Recognition of a conserved bacterial protein by a nanobody

A surface that mixes charged and nonpolar groups poses a problem of balance: a binder must cover the nonpolar parts without stripping water from charges that it cannot then satisfy. The target here, a conserved protein from bacteria (possibly one domain of it), presented such a site. One helix carried an arginine and two aspartates beside a phenylalanine and a cysteine, and a nearby strand offered backbone groups for hydrogen bonding.

Target sequence: MGCMSETTVTKNDQQSRYEAYIGGELAGFAEFRREGDVIVMPHTETFEAFSGKGVGSALARFALDDIACQNLSVRPDCTFIKGWLDKHPDHPVNVI

Starting nanobody (VHH): QWQLVESGGGLVQAGGSLRLSCTASGFTGSIYNAGWYRQTAGNEREWVALISSGGRAYYADSVKGRFTISRDNAKNTVYLQMNSLKPEDTAVYYCTAYLPDSRGRLYQYWGQGTPVTVSS

Here is the predicted structure of the unmutated complex.
């Protein structure tokens, strides 16, 4: 089991990013932009104060579940999201 | 307030079946997307299945043909029917659900986890 301090992830459409919060504080984000049927994810940032708490993985799981369930493809220009996808080849999202 | 309530785990012999349930108890809206992840000690949560708001289901290759995800939108409940269980399916299973707040902003929520042990 991972950390019981809840990482809360949400989609912020107004700022075009997925956001992760720990204790009400922004712990990281993953940017997105939509290009037709492709969601481009160019940048993911996890803040050093929350290092080792699985923030990046929480962002990836939420974002990629969301994209897959919309029947859209992802282009993971960001190395973190691409690395997560490489480690989880069974995830259903279509990668461009 | 509402909560995700999981049930249905336990100990089962290889080849057996279990049905997991996850209900957004007390939620007045509708679950959007939902799914199941599982976790073994020392590892990240591994994706198992997803179901979209429209009912389209997706499965990890390791469980295809053995597991079925379904939903009952009237009950705000998601199910995972697990057949032909193998010792490798032993894990804590976590329900996840995506629900909008009053402004429509989606948040991801997790259940507390339901242990499943498959003995050989």
């Amino acid at each position: 089991m991972g950390c019981m301090s809840e990482t809360t992830v949400t989609k912020n459409d107004q700022q075009s990013r997925y956001e992760a919060y720990i204790g009400g504080e922004l712990a990281g984000f993953a940017e997105f932009r939509r290009e037709g049927d492709v969601i481009v994810m160019p940048h993911t940032e996890t803040f050093e104060a929350f290092s080792g708490k699985g923030v990046g993985s929480a962002l990836a799981r939420f974002a990629l579940d969301d994209i897959a369930c919309q029947n859209l493809s992802v282009r993971p220009d960001c190395t973190f999201i691409k690395g997560w996808l490489d480690k989880h080849p069974d995830h259903p999202v279509n990668v461009i | 307030q509402w909560q995700l309530v999981e049930s249905g785990g336990g100990l089962v012999q290889a080849g057996g079946s279990l049905r997991l349930s996850c209900t957004a108890s007390g939620f007045t809206g509708s679950i959007y997307n939902a799914g199941w992840y599982r976790q073994t000690a020392g590892n990240e949560r591994e994706w198992v299945a997803l179901i979209s708001s429209g009912g389209r289901a997706y499965y990890a290759d390791s469980v295809k043909g053995r597991f079925t995800i379904s939903r009952d939108n009237a009950k705000n409940t998601v199910y995972l029917q697990m057949n032909s269980l193998k010792p490798e399916d032993t894990a804590v299973y976590y329900c996840t659900a995506y629900l909008p707040d009053s402004r429509g902003r989606l948040y991801q929520y997790w259940g507390q986890g339901t242990p499943v042990t498959v003995s050989s």

All structures were predicted, and each mutation's effect on binding was computed from them, not measured. Residues are numbered sequentially along each chain, not by an antibody scheme.

The starting design served as the first reference, and any design that ranked better replaced it. In its model, CDR2 lay against the helix around target C69, CDR3 followed the strand from target T8 to N12, and framework residues met both the helix and the target loop from D90 to P92.

1. Y32L+S52R+Y107N, with one mutation in each CDR, ranked far worse than the reference. Binder Y32 had made no consistent contact, S52 had rested on target C69, and Y107 had covered target T8 and T10. No reliable binding mode was predicted for the variant. Arginine may have crowded the serine's site, but its effect could not be separated from the others.

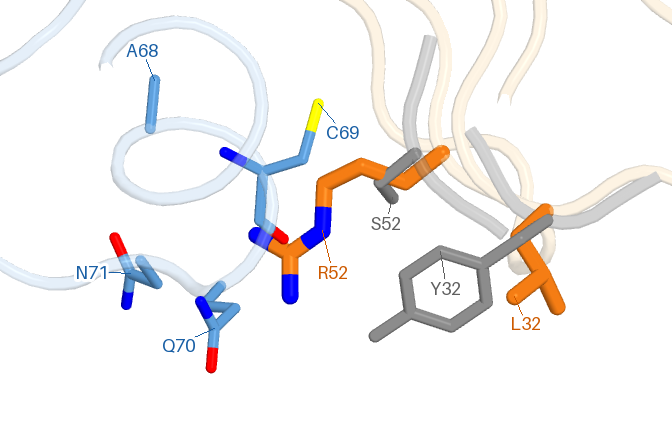
S52R and Y32L, overlaid on the reference pose near target A68, C69, Q70 and N71, with old side chains in gray, new ones in orange and target residues in blue. Only one of the repeated predictions is pictured each time, with dashes for its possible hydrogen bonds; some don't hold up in repeat predictions, and the text doesn't count them.

2. L50V, in CDR2, was computed to be highly unfavorable. The leucine had lain against D65 and C69, one turn apart on the target helix, and with valine the nanobody could not be placed with confidence. Valine is nonpolar too, but it is shorter and branches next to the backbone, so it probably could not fill the same space.

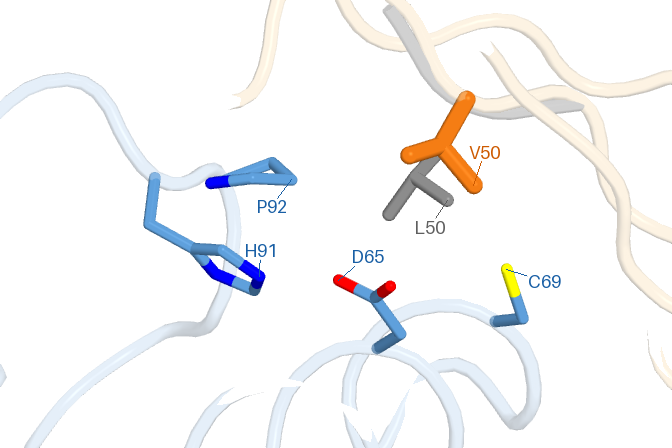
L50V, overlaid on the reference pose, with target D65, C69, H91 and P92.

3. With Y58F, in CDR2, the design ranked better. The tyrosine had touched target P92 and hydrogen-bonded to the backbone of target A68, whereas phenylalanine kept only the proline contact. A hydroxyl must give up water to enter an interface, and this hydrogen bond may not have repaid that cost. Y58F was carried forward.

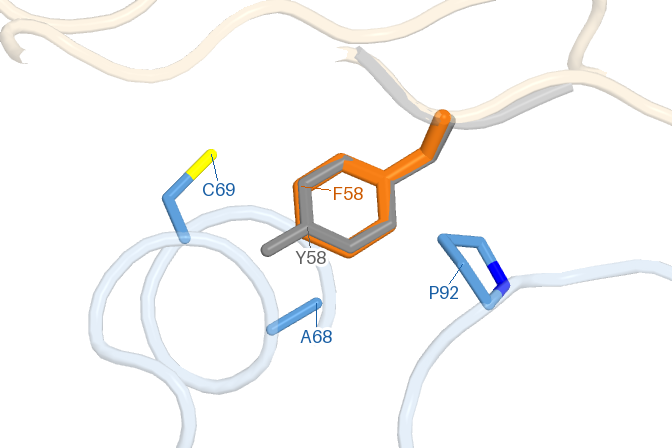
Y58F beside target A68, C69 and P92.

4. S52M+R105Y+Y107L, spanning CDR2 and CDR3, ranked far worse. In the reference, binder R105 had formed a salt bridge with target E19, bonded to the backbone of K11 and touched N12. Binder S52 had met target C69, and Y107 the strand threonines. All three sites became more hydrophobic at once, and no dependable complex emerged to show which change mattered.

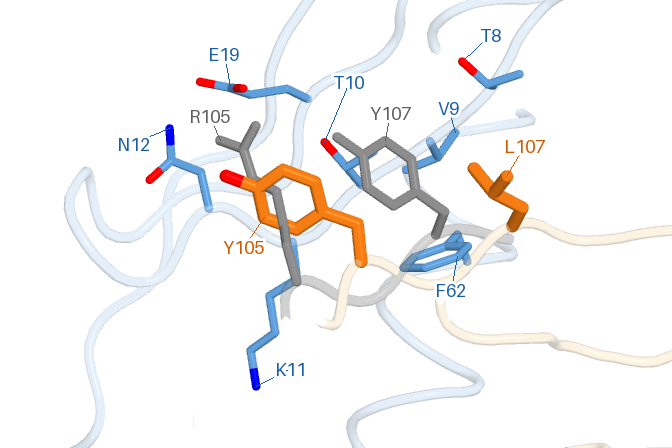
R105Y and Y107L with target T8 through N12, E19 and F62.

5. The CDR3 mutation Y107T was computed to be favorable. Threonine kept the tyrosine's contact with target T10 but gave up T8. Nearby, binder L106 gained contact with target F62, while R105 lost its bond to the target K11 backbone. Binder E46 also no longer lay close to the like charge of target D90. The benefit may therefore have come from these indirect adjustments. Y107T joined Y58F in the reference.

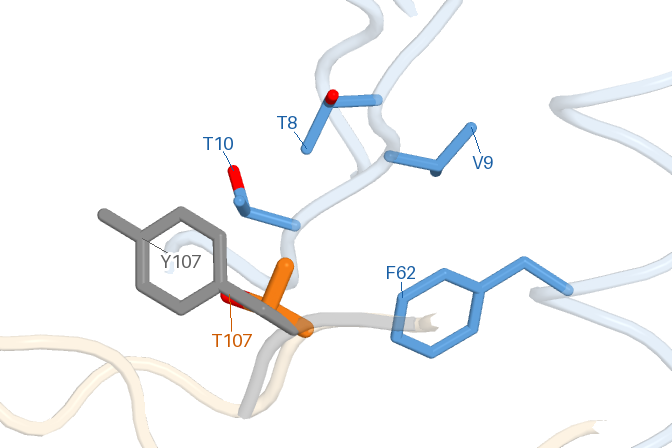
Y107T with target T8, V9, T10 and F62.

6. N33H+I51M+R105V, again one mutation per CDR, ranked worse. Histidine retained the asparagine's contact with target C69 and added a hydrogen bond to target D66, while position 51 only grazed C69 before and after. Valine lost the arginine's salt bridge to target E19 and its contact with N12, scarcely reaching T10 and K11. That loss plausibly outweighed the new bond, although R105V was not tested alone.

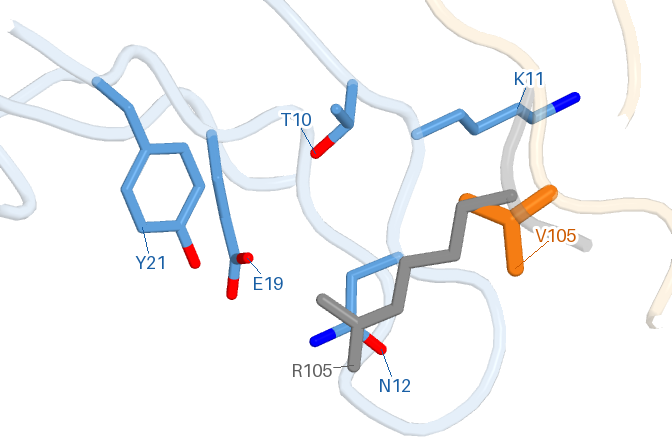
R105V with target T10, K11, N12, E19 and Y21.

7. The design carrying L50G ranked far worse. Glycine removed the whole side chain that had covered target D65 and C69, and the prediction did not settle on a pose. A gap at the interface or a looser CDR2 backbone could each have contributed.

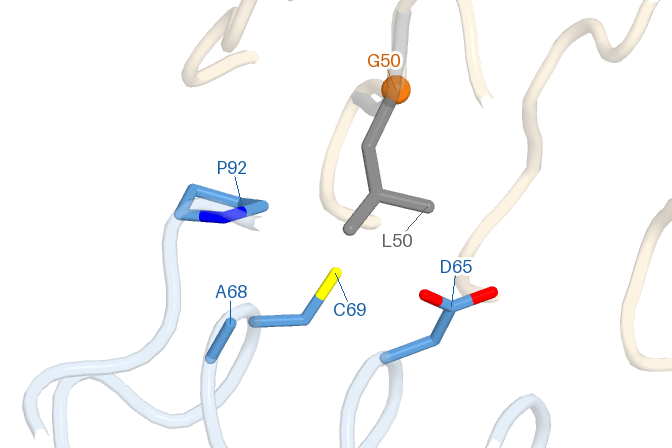
L50G, overlaid on the reference pose, with target D65, A68, C69 and P92.

8. L50K+S52M+Y109V was computed to be strongly unfavorable. Lysine brought a charge to the leucine's site on the target helix, and methionine added bulk where serine had met target C69. Binder Y109, in CDR3, had lacked a steady partner. Lysine might have been expected to pair with target D65, but no trustworthy complex was obtained to support that idea.

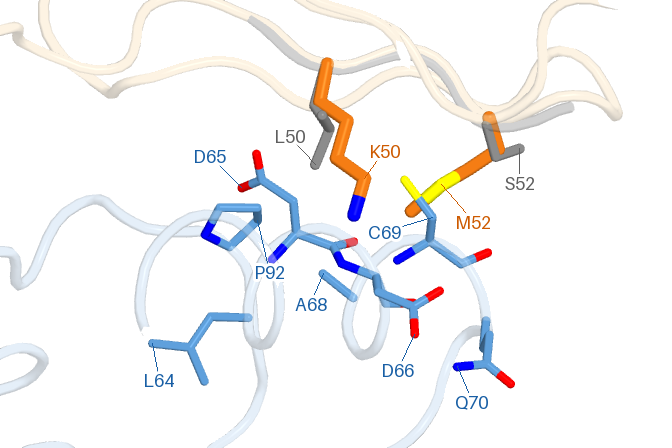
L50K and S52M, overlaid on the reference pose, near target D65, D66, A68 and C69.

9. T107R, in CDR3, ranked far worse than the reference. Arginine kept the threonine's contact with target T10 and also reached T8, as the original tyrosine had. These contacts did not explain so large a drop. Both long side chains fared worse than threonine, which suggested that a compact residue suited this position.

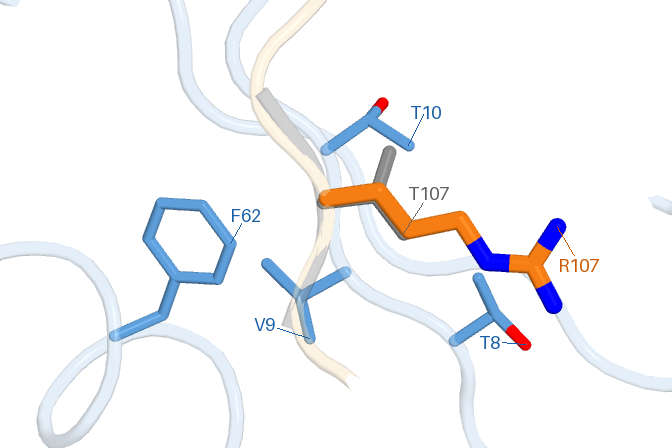
T107R with target T8, V9, T10 and F62.

10. At the neighboring position, L106W was computed to be unfavorable. The main-chain hydrogen bond to target K11 survived, but tryptophan lost the leucine's contact with target F62, and binder Y98 exchanged its packing against target D65 for D66. The rigid indole apparently fitted less well between strand and helix, despite its greater nonpolar area.

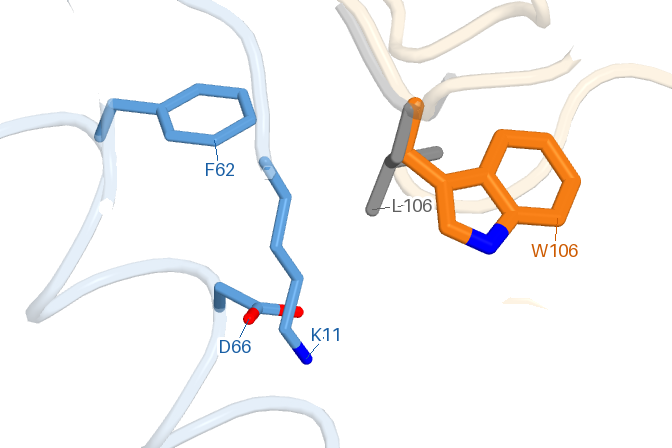
L106W with target K11, F62 and D66.

11. F58Y+T107K+Q108R ranked far worse. Binder F58 had touched target P92, T107 had touched target T10, and Q108 had paired its backbone with target V9. The variant gave no credible pose. It restored a hydroxyl already disfavored in CDR2 and added two positive charges to CDR3, where repulsion from target R61 was a possible further cost.

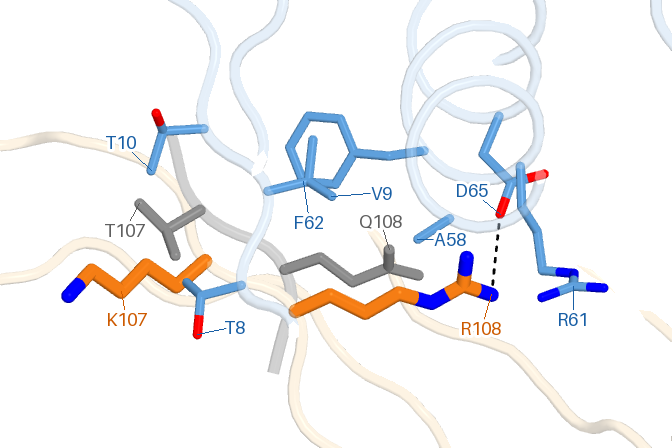
Q108R and T107K near target T8, V9, T10, R61 and F62.

12. The combination F58V+D101Y+R105T was computed to be very unfavorable. It removed the CDR2 ring that met target P92 and the CDR3 arginine that paired with target E19. It also enlarged binder position 101, which had only brushed target T10. The resulting arrangement was too uncertain to divide the damage among the three.

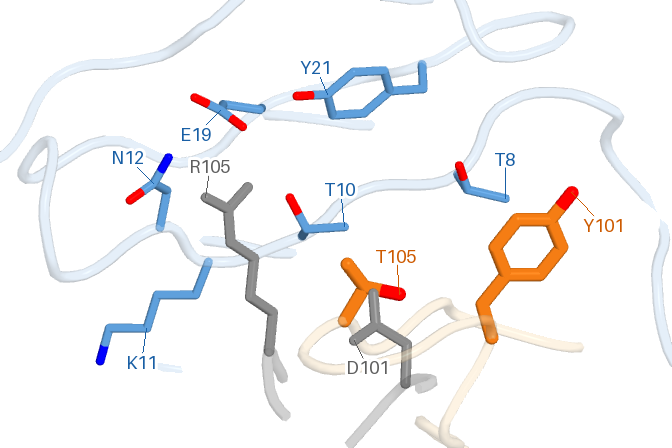
R105T and D101Y with target T8, T10, K11, N12, E19 and Y21.

13. With L50D+R105N+T107Y, the design ranked far worse. Aspartate put a negative charge where leucine had faced the acidic target D65, asparagine could not supply the salt bridge to target E19, and tyrosine reversed an earlier gain beside target T10. Each was a plausible liability, but no convincing complex was predicted.

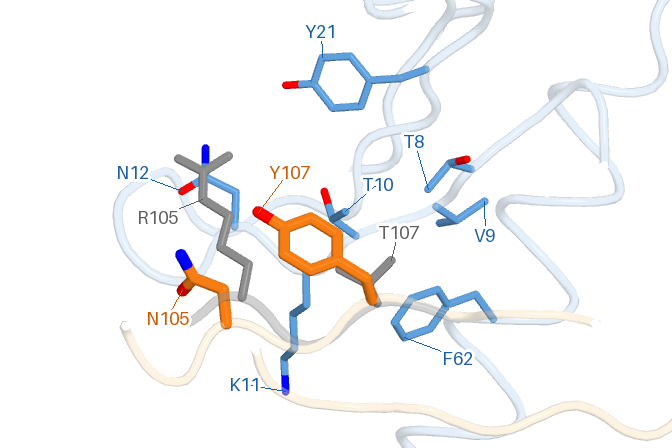
R105N and T107Y, overlaid on the reference pose, with target T8 through N12, Y21 and F62.

14. L50F was computed to be highly unfavorable. Replacing the leucine over target D65 and C69 with an aromatic ring left the binding mode unresolved. Since valine and glycine had also fared badly, the position seemed to require leucine's size and shape, beyond mere hydrophobicity.

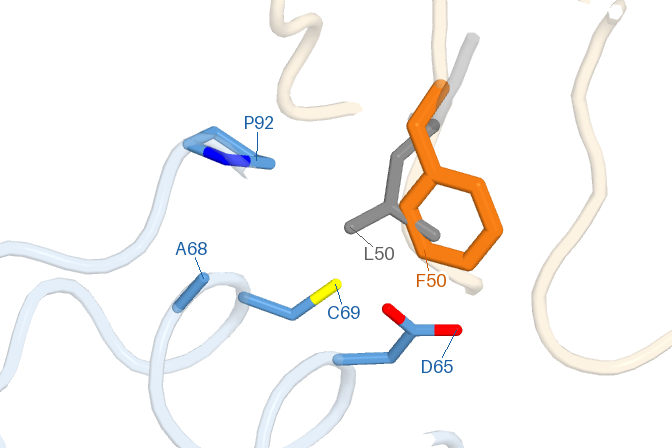
L50F with target D65, A68, C69 and P92.

15. F58Y+T107R+Q108R ranked far worse. The original residues had contacted target P92, T10 and V9, respectively, and their replacements could not be located reliably. Tyrosine at 58 and arginine at 107 had each been disfavored in single comparisons, so the result said little about Q108R.

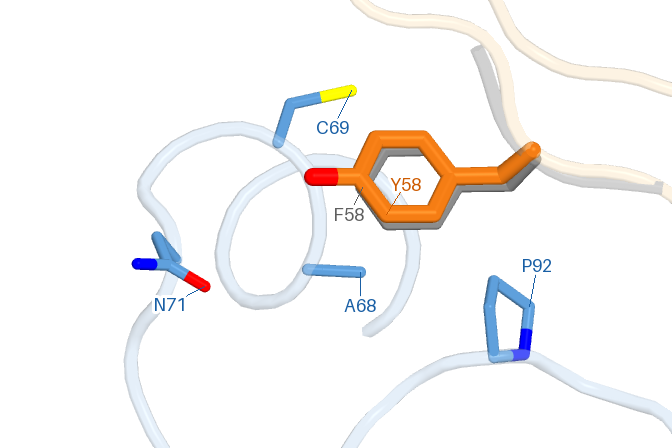
F58Y, overlaid on the reference pose, with target A68, C69, N71 and P92.

16. N33I+L106N+Q108E was computed to be favorable and became the reference. The pose shifted. In CDR1, isoleucine extended the asparagine's contact with target C69 to D65 and D66. In CDR3, N106 still touched target F62, but its main-chain partner changed from target K11 to V9, whose backbone also bonded to the new amide side chain. Position 108 moved its backbone pairing from target V9 to S5, and the glutamate formed a salt bridge with target R61. Elsewhere, binder Y32 engaged target F62 and D66, and F58 reached C69. In exchange, binder Y37 lost its contacts with target R61 and D65, and R56 lost its hydrogen bond to target N71. Wider helix coverage, charge pairing and the new strand register may all have helped, but no mutation was isolated.

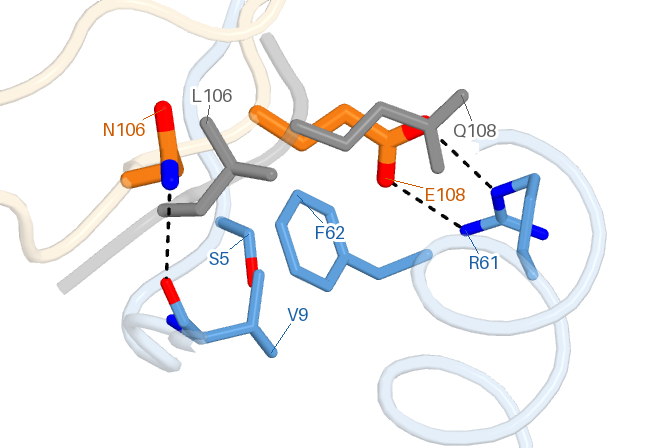
L106N and Q108E with target S5, V9, R61 and F62, the previous binder overlaid on the new pose.

The best design thus carried N33I+Y58F+L106N+Y107T+Q108E. It ranked far better than the start, and its interface was predicted with confidence.

Final sequence: QWQLVESGGGLVQAGGSLRLSCTASGFTGSIYIAGWYRQTAGNEREWVALISSGGRAFYADSVKGRFTISRDNAKNTVYLQMNSLKPEDTAVYYCTAYLPDSRGRNTEYWGQGTPVTVSS

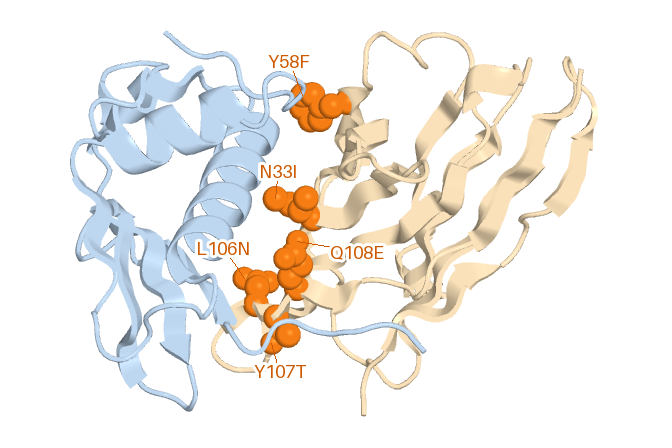
The whole final complex, with the target in pale blue, the binder in pale orange and the side chains that differ from the start as orange spheres.

Taken together, the predictions favored a binder that fitted the target helix closely with uncharged side chains. Leucine at binder position 50, over target D65 and C69, was the clearest preference. Around it, a branched nonpolar I33, a small S52 and a hydroxyl-free ring at 58 met target C69. Binder Y32 and Y98 covered target F62, and W47 lay against target D90 and P92.

Along the target's N-terminal stretch, the predictions favored backbone pairing, from binder N106, E108 and W110 to target V9, S5 and C3. A compact threonine was preferred at 107, while the amide at 106 and the acid at 108, facing target R61, were supported only jointly with I33. Binder R105, finally against target T10 and Y21, appeared worth keeping, though it was never changed alone. The changes that the predictions argued for avoiding were smaller, aromatic or charged residues at 50, tryptophan at 106, tyrosine or arginine at 107 and, less certainly, bulk at 52 or positive charge at 108.